Minibinder design against a Thiomicrorhabdus gamma-glutamylcyclotransferase family protein

The binder covers a surface of strands and adjoining loops on a gamma-glutamylcyclotransferase family protein from Thiomicrorhabdus. Threonines and acidic residues make one part of this patch polar, while a tryptophan and a methionine make another more hydrophobic. All structures and binding outcomes here are computed predictions, and none comes from an experiment.

Target sequence: MRVKGRITCKSPMNHCFTYGTLMCQEIMQEVCGDSFHSVPGQITGFSRRCIQGEYYPGILASTEDTVEGVLYLDVSSQAWRRLDVFEGEQYQRQWVAVQLENGSTLMAETYVIRTEFIDVLDNKKWSFDDFLKNGKTHFQSQYSGYEAIDTETV

Starting design, a helical minibinder of 87 residues: MSPLKLFVYVKVNMKLNLYFPDREIMEALAEIFDADSLEEMIEILEEVIELIEEKAEDKSEREKRRAEKAIEVIEEMIELIEEEIAQ

Each round applies changes to the best design so far, called the incumbent, and is judged against it. Residues belong to the binder unless marked as the target's.

Round 1. N17→T + F33→Q is predicted to weaken binding severely. In the incumbent, N17 on helix 1 rests against target Q94 and hydrogen-bonds to the backbone of target W95, while F33 on helix 2 grazes target T44 and Q99. The variant cannot be placed reliably on the target. Threonine may be too short to reach that backbone, but the loss of the aromatic ring could matter as much.

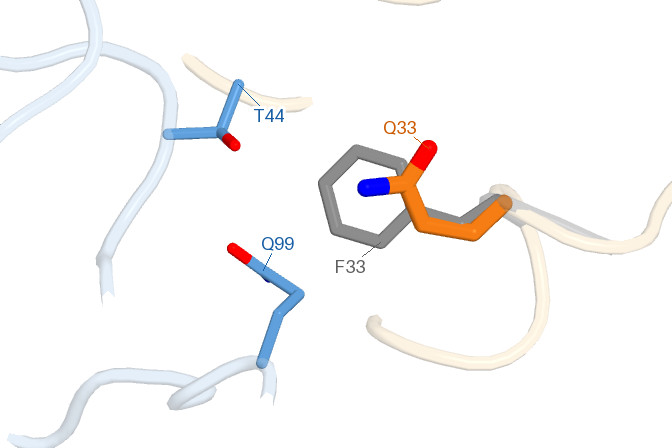
F33→Q near target T44 and Q99, with the variant laid onto the incumbent's pose, the old side chain gray, the new one orange and target residues blue. Each close-up shows one of several predicted models, with close polar atoms joined by dashes; a bond that most other predictions lack is treated as absent in the text.

Round 2. With D22→I + E27→I, the modelled interface deteriorates sharply. The loop residue D22 only brushes target W95, and E27 on helix 2 lies against target M107. Isoleucine might seem suited to such hydrophobic neighbours, yet no dependable binding mode emerges, so there are no new contacts to explain the result.

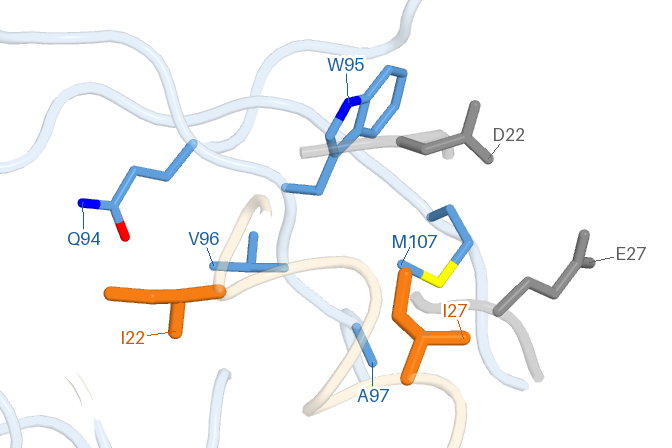
D22→I + E27→I on the incumbent's pose, with target Q94, W95, V96, A97 and M107.

Round 3. N13→L + N17→G is predicted to diminish binding greatly. N13 on helix 1 makes glancing contact with target F46 and W95, and the variant's position is uncertain. Glycine removes the amide of N17 and tends to loosen a helix. Both replacements of N17 accompany large losses, which suggests that the amide matters, although neither is tested alone.

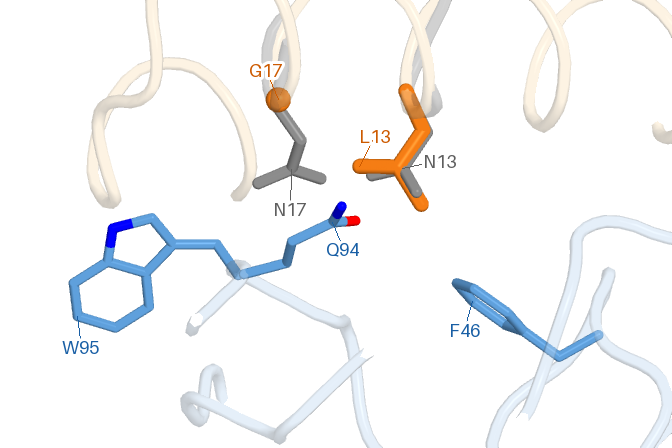
N13→L + N17→G on the incumbent's pose, with target F46, Q94 and W95.

Round 4. M14→K + F33→A makes the modelled interface much worse. M14 on helix 1 only just reaches target A61, and F33 is similarly peripheral, yet the variant finds no convincing placement. Such light contacts do not explain so large a loss. Removing the ring may disturb the binder's own packing.

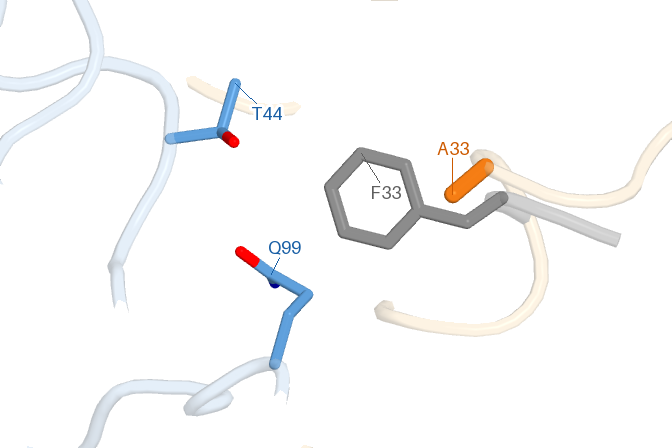
F33→A beside target T44 and Q99.

Round 5. For M26→S + F33→Q, predicted binding weakens steeply. M26 on helix 2 lies against target W95, a favorable pairing of a flexible, sulfur-containing chain with an aromatic ring. Small, polar serine probably cannot cover that surface. However, the variant has no trustworthy pose, and F33→Q also appears in round 1, so the cost of serine is unknown.

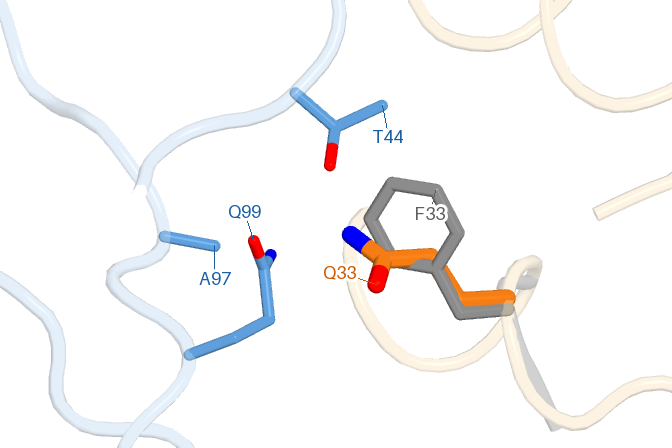
F33→Q on the incumbent's pose, with target T44, A97 and Q99.

Round 6. With L6→S + M14→Q, the modelled interface improves. L6 on helix 1 leans on target T63, whereas serine hydrogen-bonds to that residue's backbone. Q14 skims target A61 much as methionine does. The new bond is the likelier source of the gain, since a loop can expose backbone groups that leucine cannot satisfy, but the changes are not separated. Both enter the incumbent.

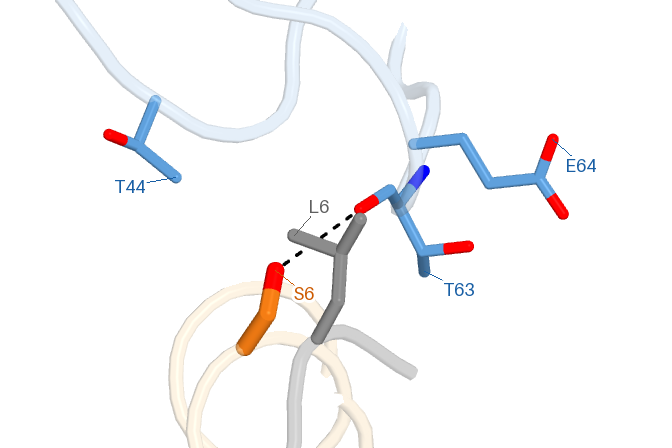
L6→S beside target T44, T63 and E64.

Round 7. S6→A + A30→K is predicted to weaken binding drastically. The variant cannot be positioned with confidence. Alanine lacks the hydroxyl with which S6 can bond to the backbone of target T63. On helix 2, lysine puts a long, charged chain where A30 lightly meets target R2 and A97, and it may crowd them or repel the arginine. Either change could be responsible.

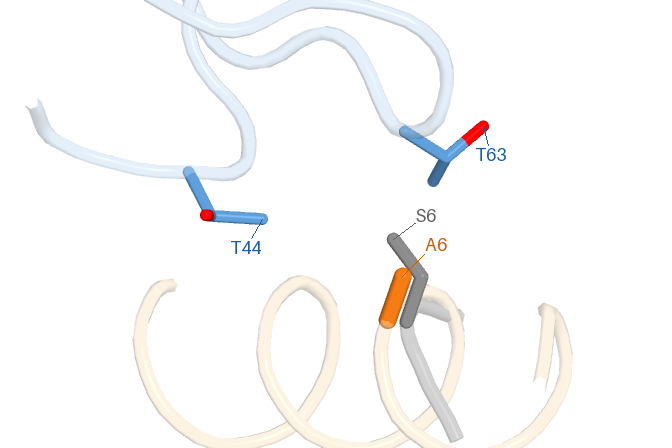
S6→A on the incumbent's pose, with target T44 and T63.

Round 8. S6→R + E72→D is predicted to boost binding. Arginine keeps the bond to the backbone of target T63, adds bonds to the backbone of target E64 and D65, hydrogen-bonds to target T66 and lies along target T44. The binder shifts, and Y9 also settles against target T44. Position 72 on helix 4 has no lasting target contact before or after. Arginine's reach and hydrogen-bond donors therefore offer the more plausible explanation. Both changes are carried forward.

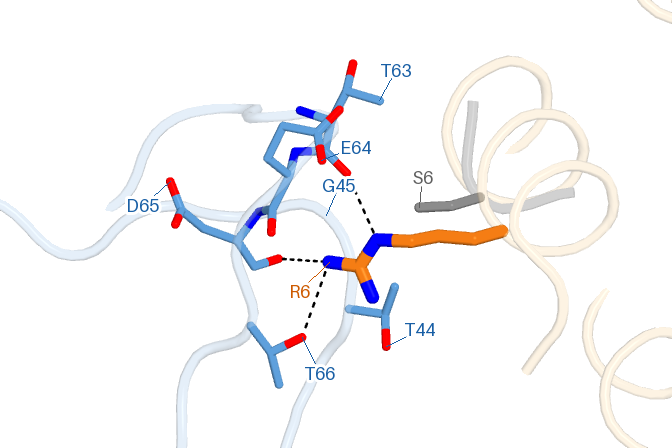
S6→R with target T44, G45, T63, E64, D65 and T66.

Round 9. Under M1→H + F33→M, the modelled interface deteriorates. In the incumbent, F33 now sits against target Q99, and the terminal M1 grazes target T44 and Q99. Neither replacement holds a steady contact, the binder moves, and Y9 leaves target T44. A flat ring may brace this edge better than flexible methionine does.

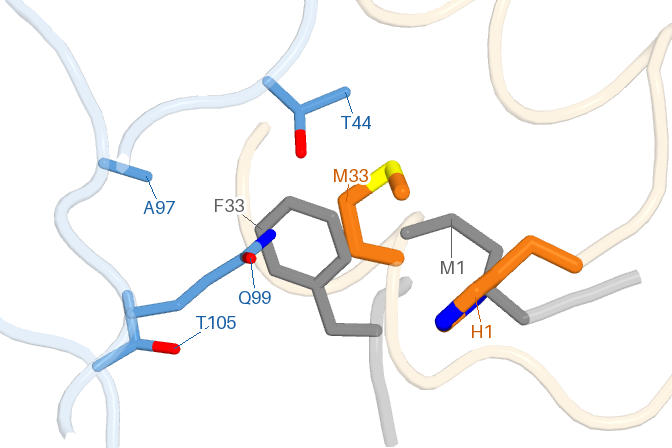
M1→H + F33→M with target T44, A97, Q99 and T105.

Round 10. R6→H + A30→L is predicted to diminish binding sharply. Histidine still touches target T44 but makes none of arginine's hydrogen bonds. L30 presses against target A97 and M107, where alanine only brushes target A97 and T105. The pose shifts, separating Y9 from target T44 and F33 from target Q99. The added hydrophobic contact apparently cannot offset these losses, and leucine's bulk may itself displace the binder.

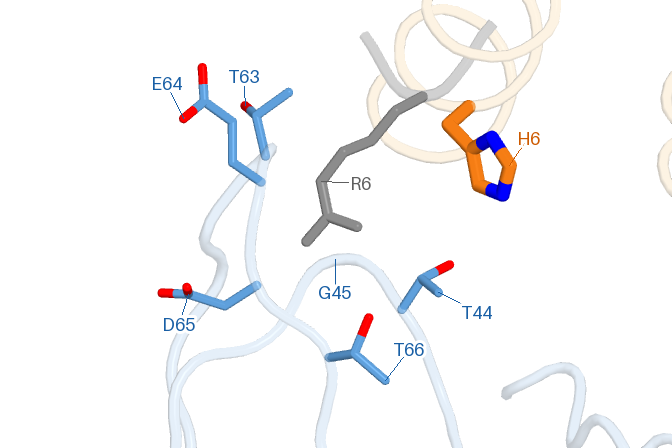
R6→H with target T44, G45, T63, E64, D65 and T66.

Round 11. Q14→W + R23→I weakens predicted binding. Tryptophan rests on target A61, as Q14 does in the incumbent. On helix 2, isoleucine keeps R23's contact with target W95 and adds target M107. The contacts do not explain the decline, but they show that extra hydrophobic contact need not make a better design.

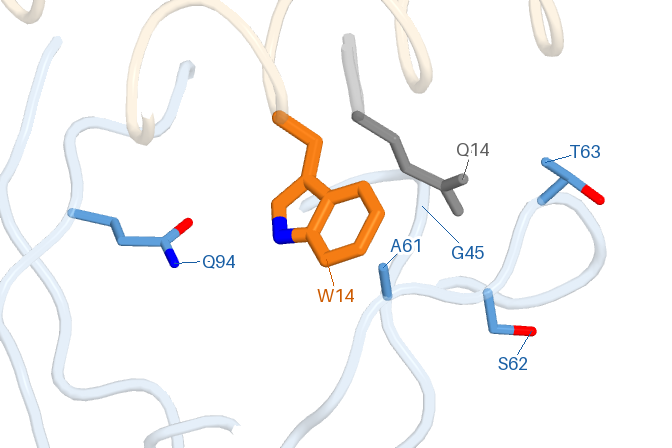
Q14→W with target G45, A61, S62, T63 and Q94.

Round 12. After R23→S + F33→H, the modelled interface deteriorates severely. No reliable bound arrangement remains. Serine is probably too short to cover target W95 as arginine does, and histidine offers target Q99 a smaller, more polar ring than phenylalanine. Their separate costs are unknown.

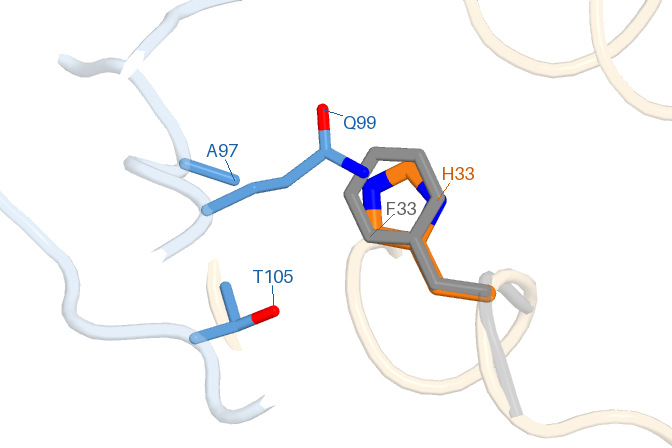
F33→H on the incumbent's pose, with target A97, Q99 and T105.

Round 13. M1→Y + Q14→M is predicted to weaken binding greatly. Tyrosine turns a marginal contact into packing against target T44 and Q99, with a hydrogen bond to the latter. Meanwhile Y9 and F33 lose their hold on those same residues, and M14 fails to keep Q14's contact with target A61. Tyrosine may be competing for a surface that the binder already uses.

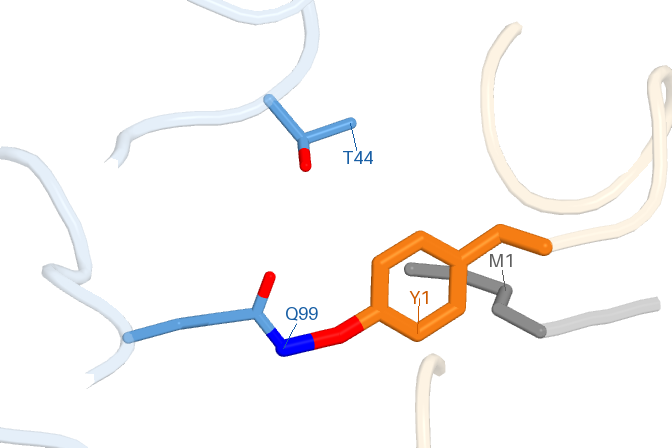
M1→Y beside target T44 and Q99.

Round 14. With F7→H + Q14→L, predicted binding diminishes. On helix 1, histidine loses F7's faint contact with target T63, and leucine only skims target A61, where glutamine sits closely. Tryptophan, methionine and leucine in place of Q14 all accompany losses, suggesting a preference for glutamine, though each comes with another change.

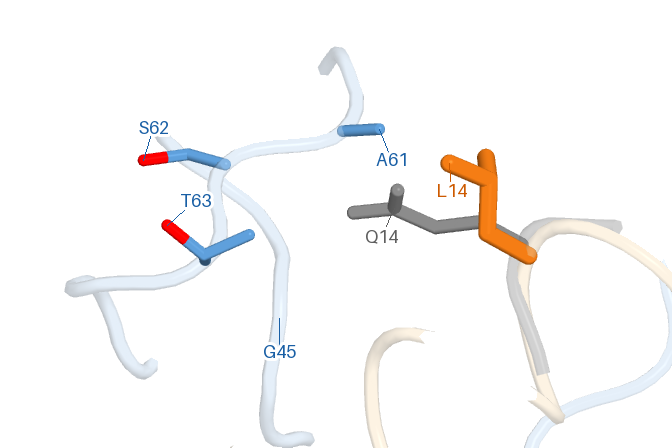
Q14→L with target G45, A61, S62 and T63.

Round 15. L18→E + A70→V is predicted to strengthen binding. Neither position 18 on helix 1 nor position 70 on helix 4 contacts the target steadily, before or after, so the contacts offer no explanation. An indirect effect on the binder's fold or surface is possible. The variant becomes the incumbent.

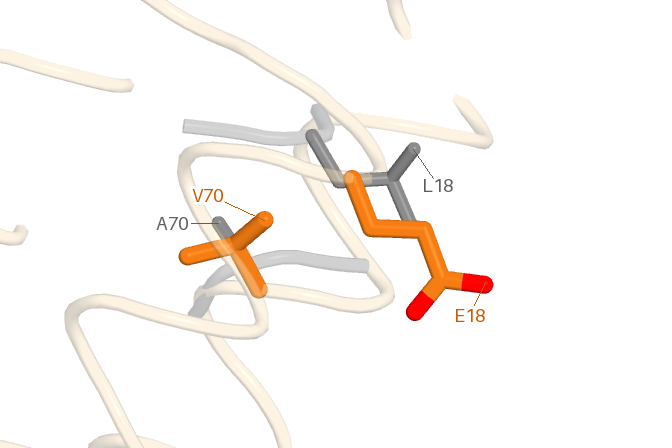
L18→E + A70→V, with no target residue close enough to be drawn.

Round 16. E27→M + F33→L causes a large deterioration in the modelled interface. Methionine still lies against target M107 and leucine against target Q99, so the contacts leave the loss unexplained. Together with round 2, the result hints that position 27 favors glutamate over a hydrophobic chain, although losing the ring of F33 could also account for this outcome.

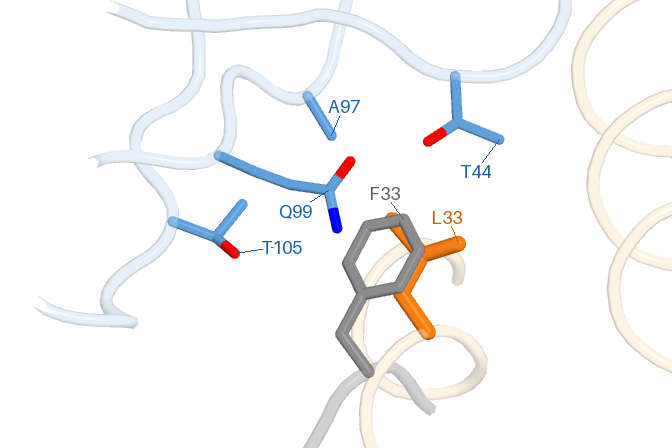
F33→L with target T44, A97, Q99 and T105.

Round 17. V10→E + E31→M is predicted to diminish binding steeply. V10 on helix 1 nestles against target G45 and T63. Glutamate instead contacts target T44 and G45, hydrogen-bonding to target T44 and to the backbone of target G45 and E64, while Y9 loses its packing. On helix 2, methionine abolishes E31's salt bridge with target R2. That loss, or the cost of placing a carboxylate beside an acidic loop, may outweigh the new bonds.

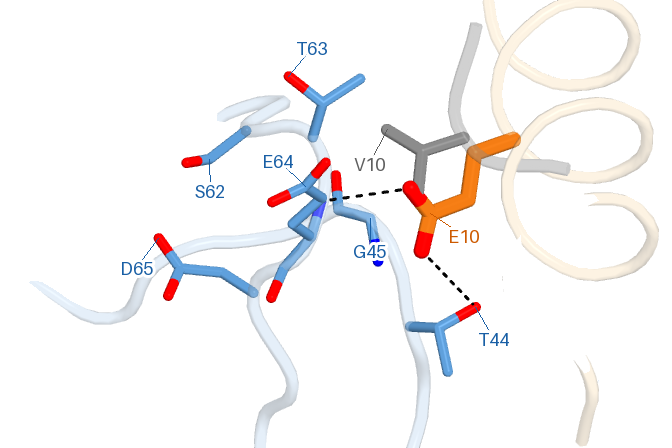
V10→E with target T44, G45, S62, T63, E64 and D65.

Round 18. K11→Q + D34→T leaves predicted binding essentially unchanged. Glutamine on helix 1 gains a faint contact with target T63, while threonine on helix 2 gives up D34's equally faint one with target G103. Both positions appear peripheral, and the incumbent stays.

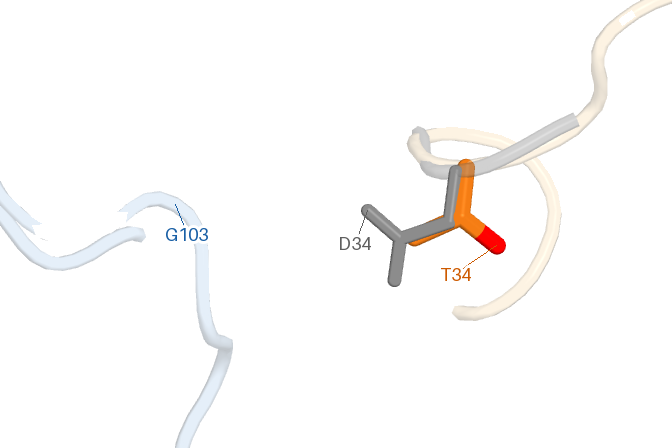
D34→T beside target G103.

The best design overall is the incumbent from round 15: MSPLKRFVYVKVNQKLNEYFPDREIMEALAEIFDADSLEEMIEILEEVIELIEEKAEDKSEREKRRAEKVIDVIEEMIELIEEEIAQ

It differs from the start by L6→R + M14→Q + L18→E + A70→V + E72→D. Its predicted binding is far stronger than that of the starting design, and its interface is modelled with confidence.

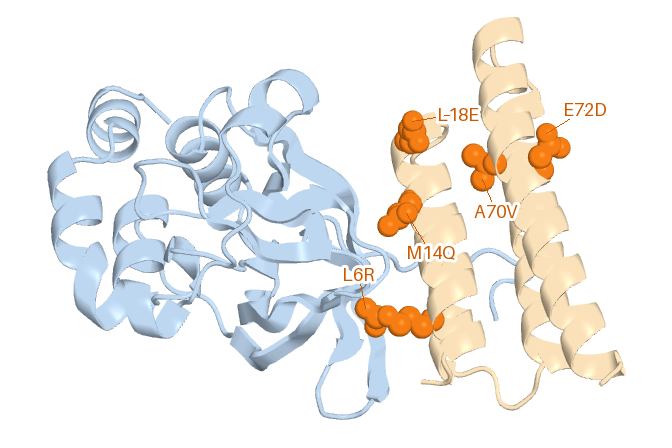
The whole final complex, with the target pale blue, the binder pale orange and the side chains that differ from the start as orange spheres.

On helix 1, the predictions favor a long hydrogen-bond donor at position 6. In the final model, arginine there bonds to target T66 and the backbone of target E64 and D65, and it shares target T44 with the aromatic Y9. Compact, nonpolar V10 fits against target G45 and T63. Neutral amides follow, with Q14 resting on target A61 and N17 hydrogen-bonding to target Q94.

On helix 2, the favored design keeps the long chains of R23 and M26 over target W95, E27 against target M107, acidic E31 paired with target R2, and phenylalanine at position 33 against target Q99. I44 and E47 on helix 3 also lie against target R2. Every replacement of F33 accompanies a loss, as does each enlargement of A30, though paired changes make these individual preferences inferences.

The predictions argue against removing the hydrogen bonds at positions 6 and 17, shortening the chains over target W95, or making positions 14, 27 and 31 hydrophobic. They also disfavor new contacts that come at the expense of Y9 on target T44 or F33 on target Q99.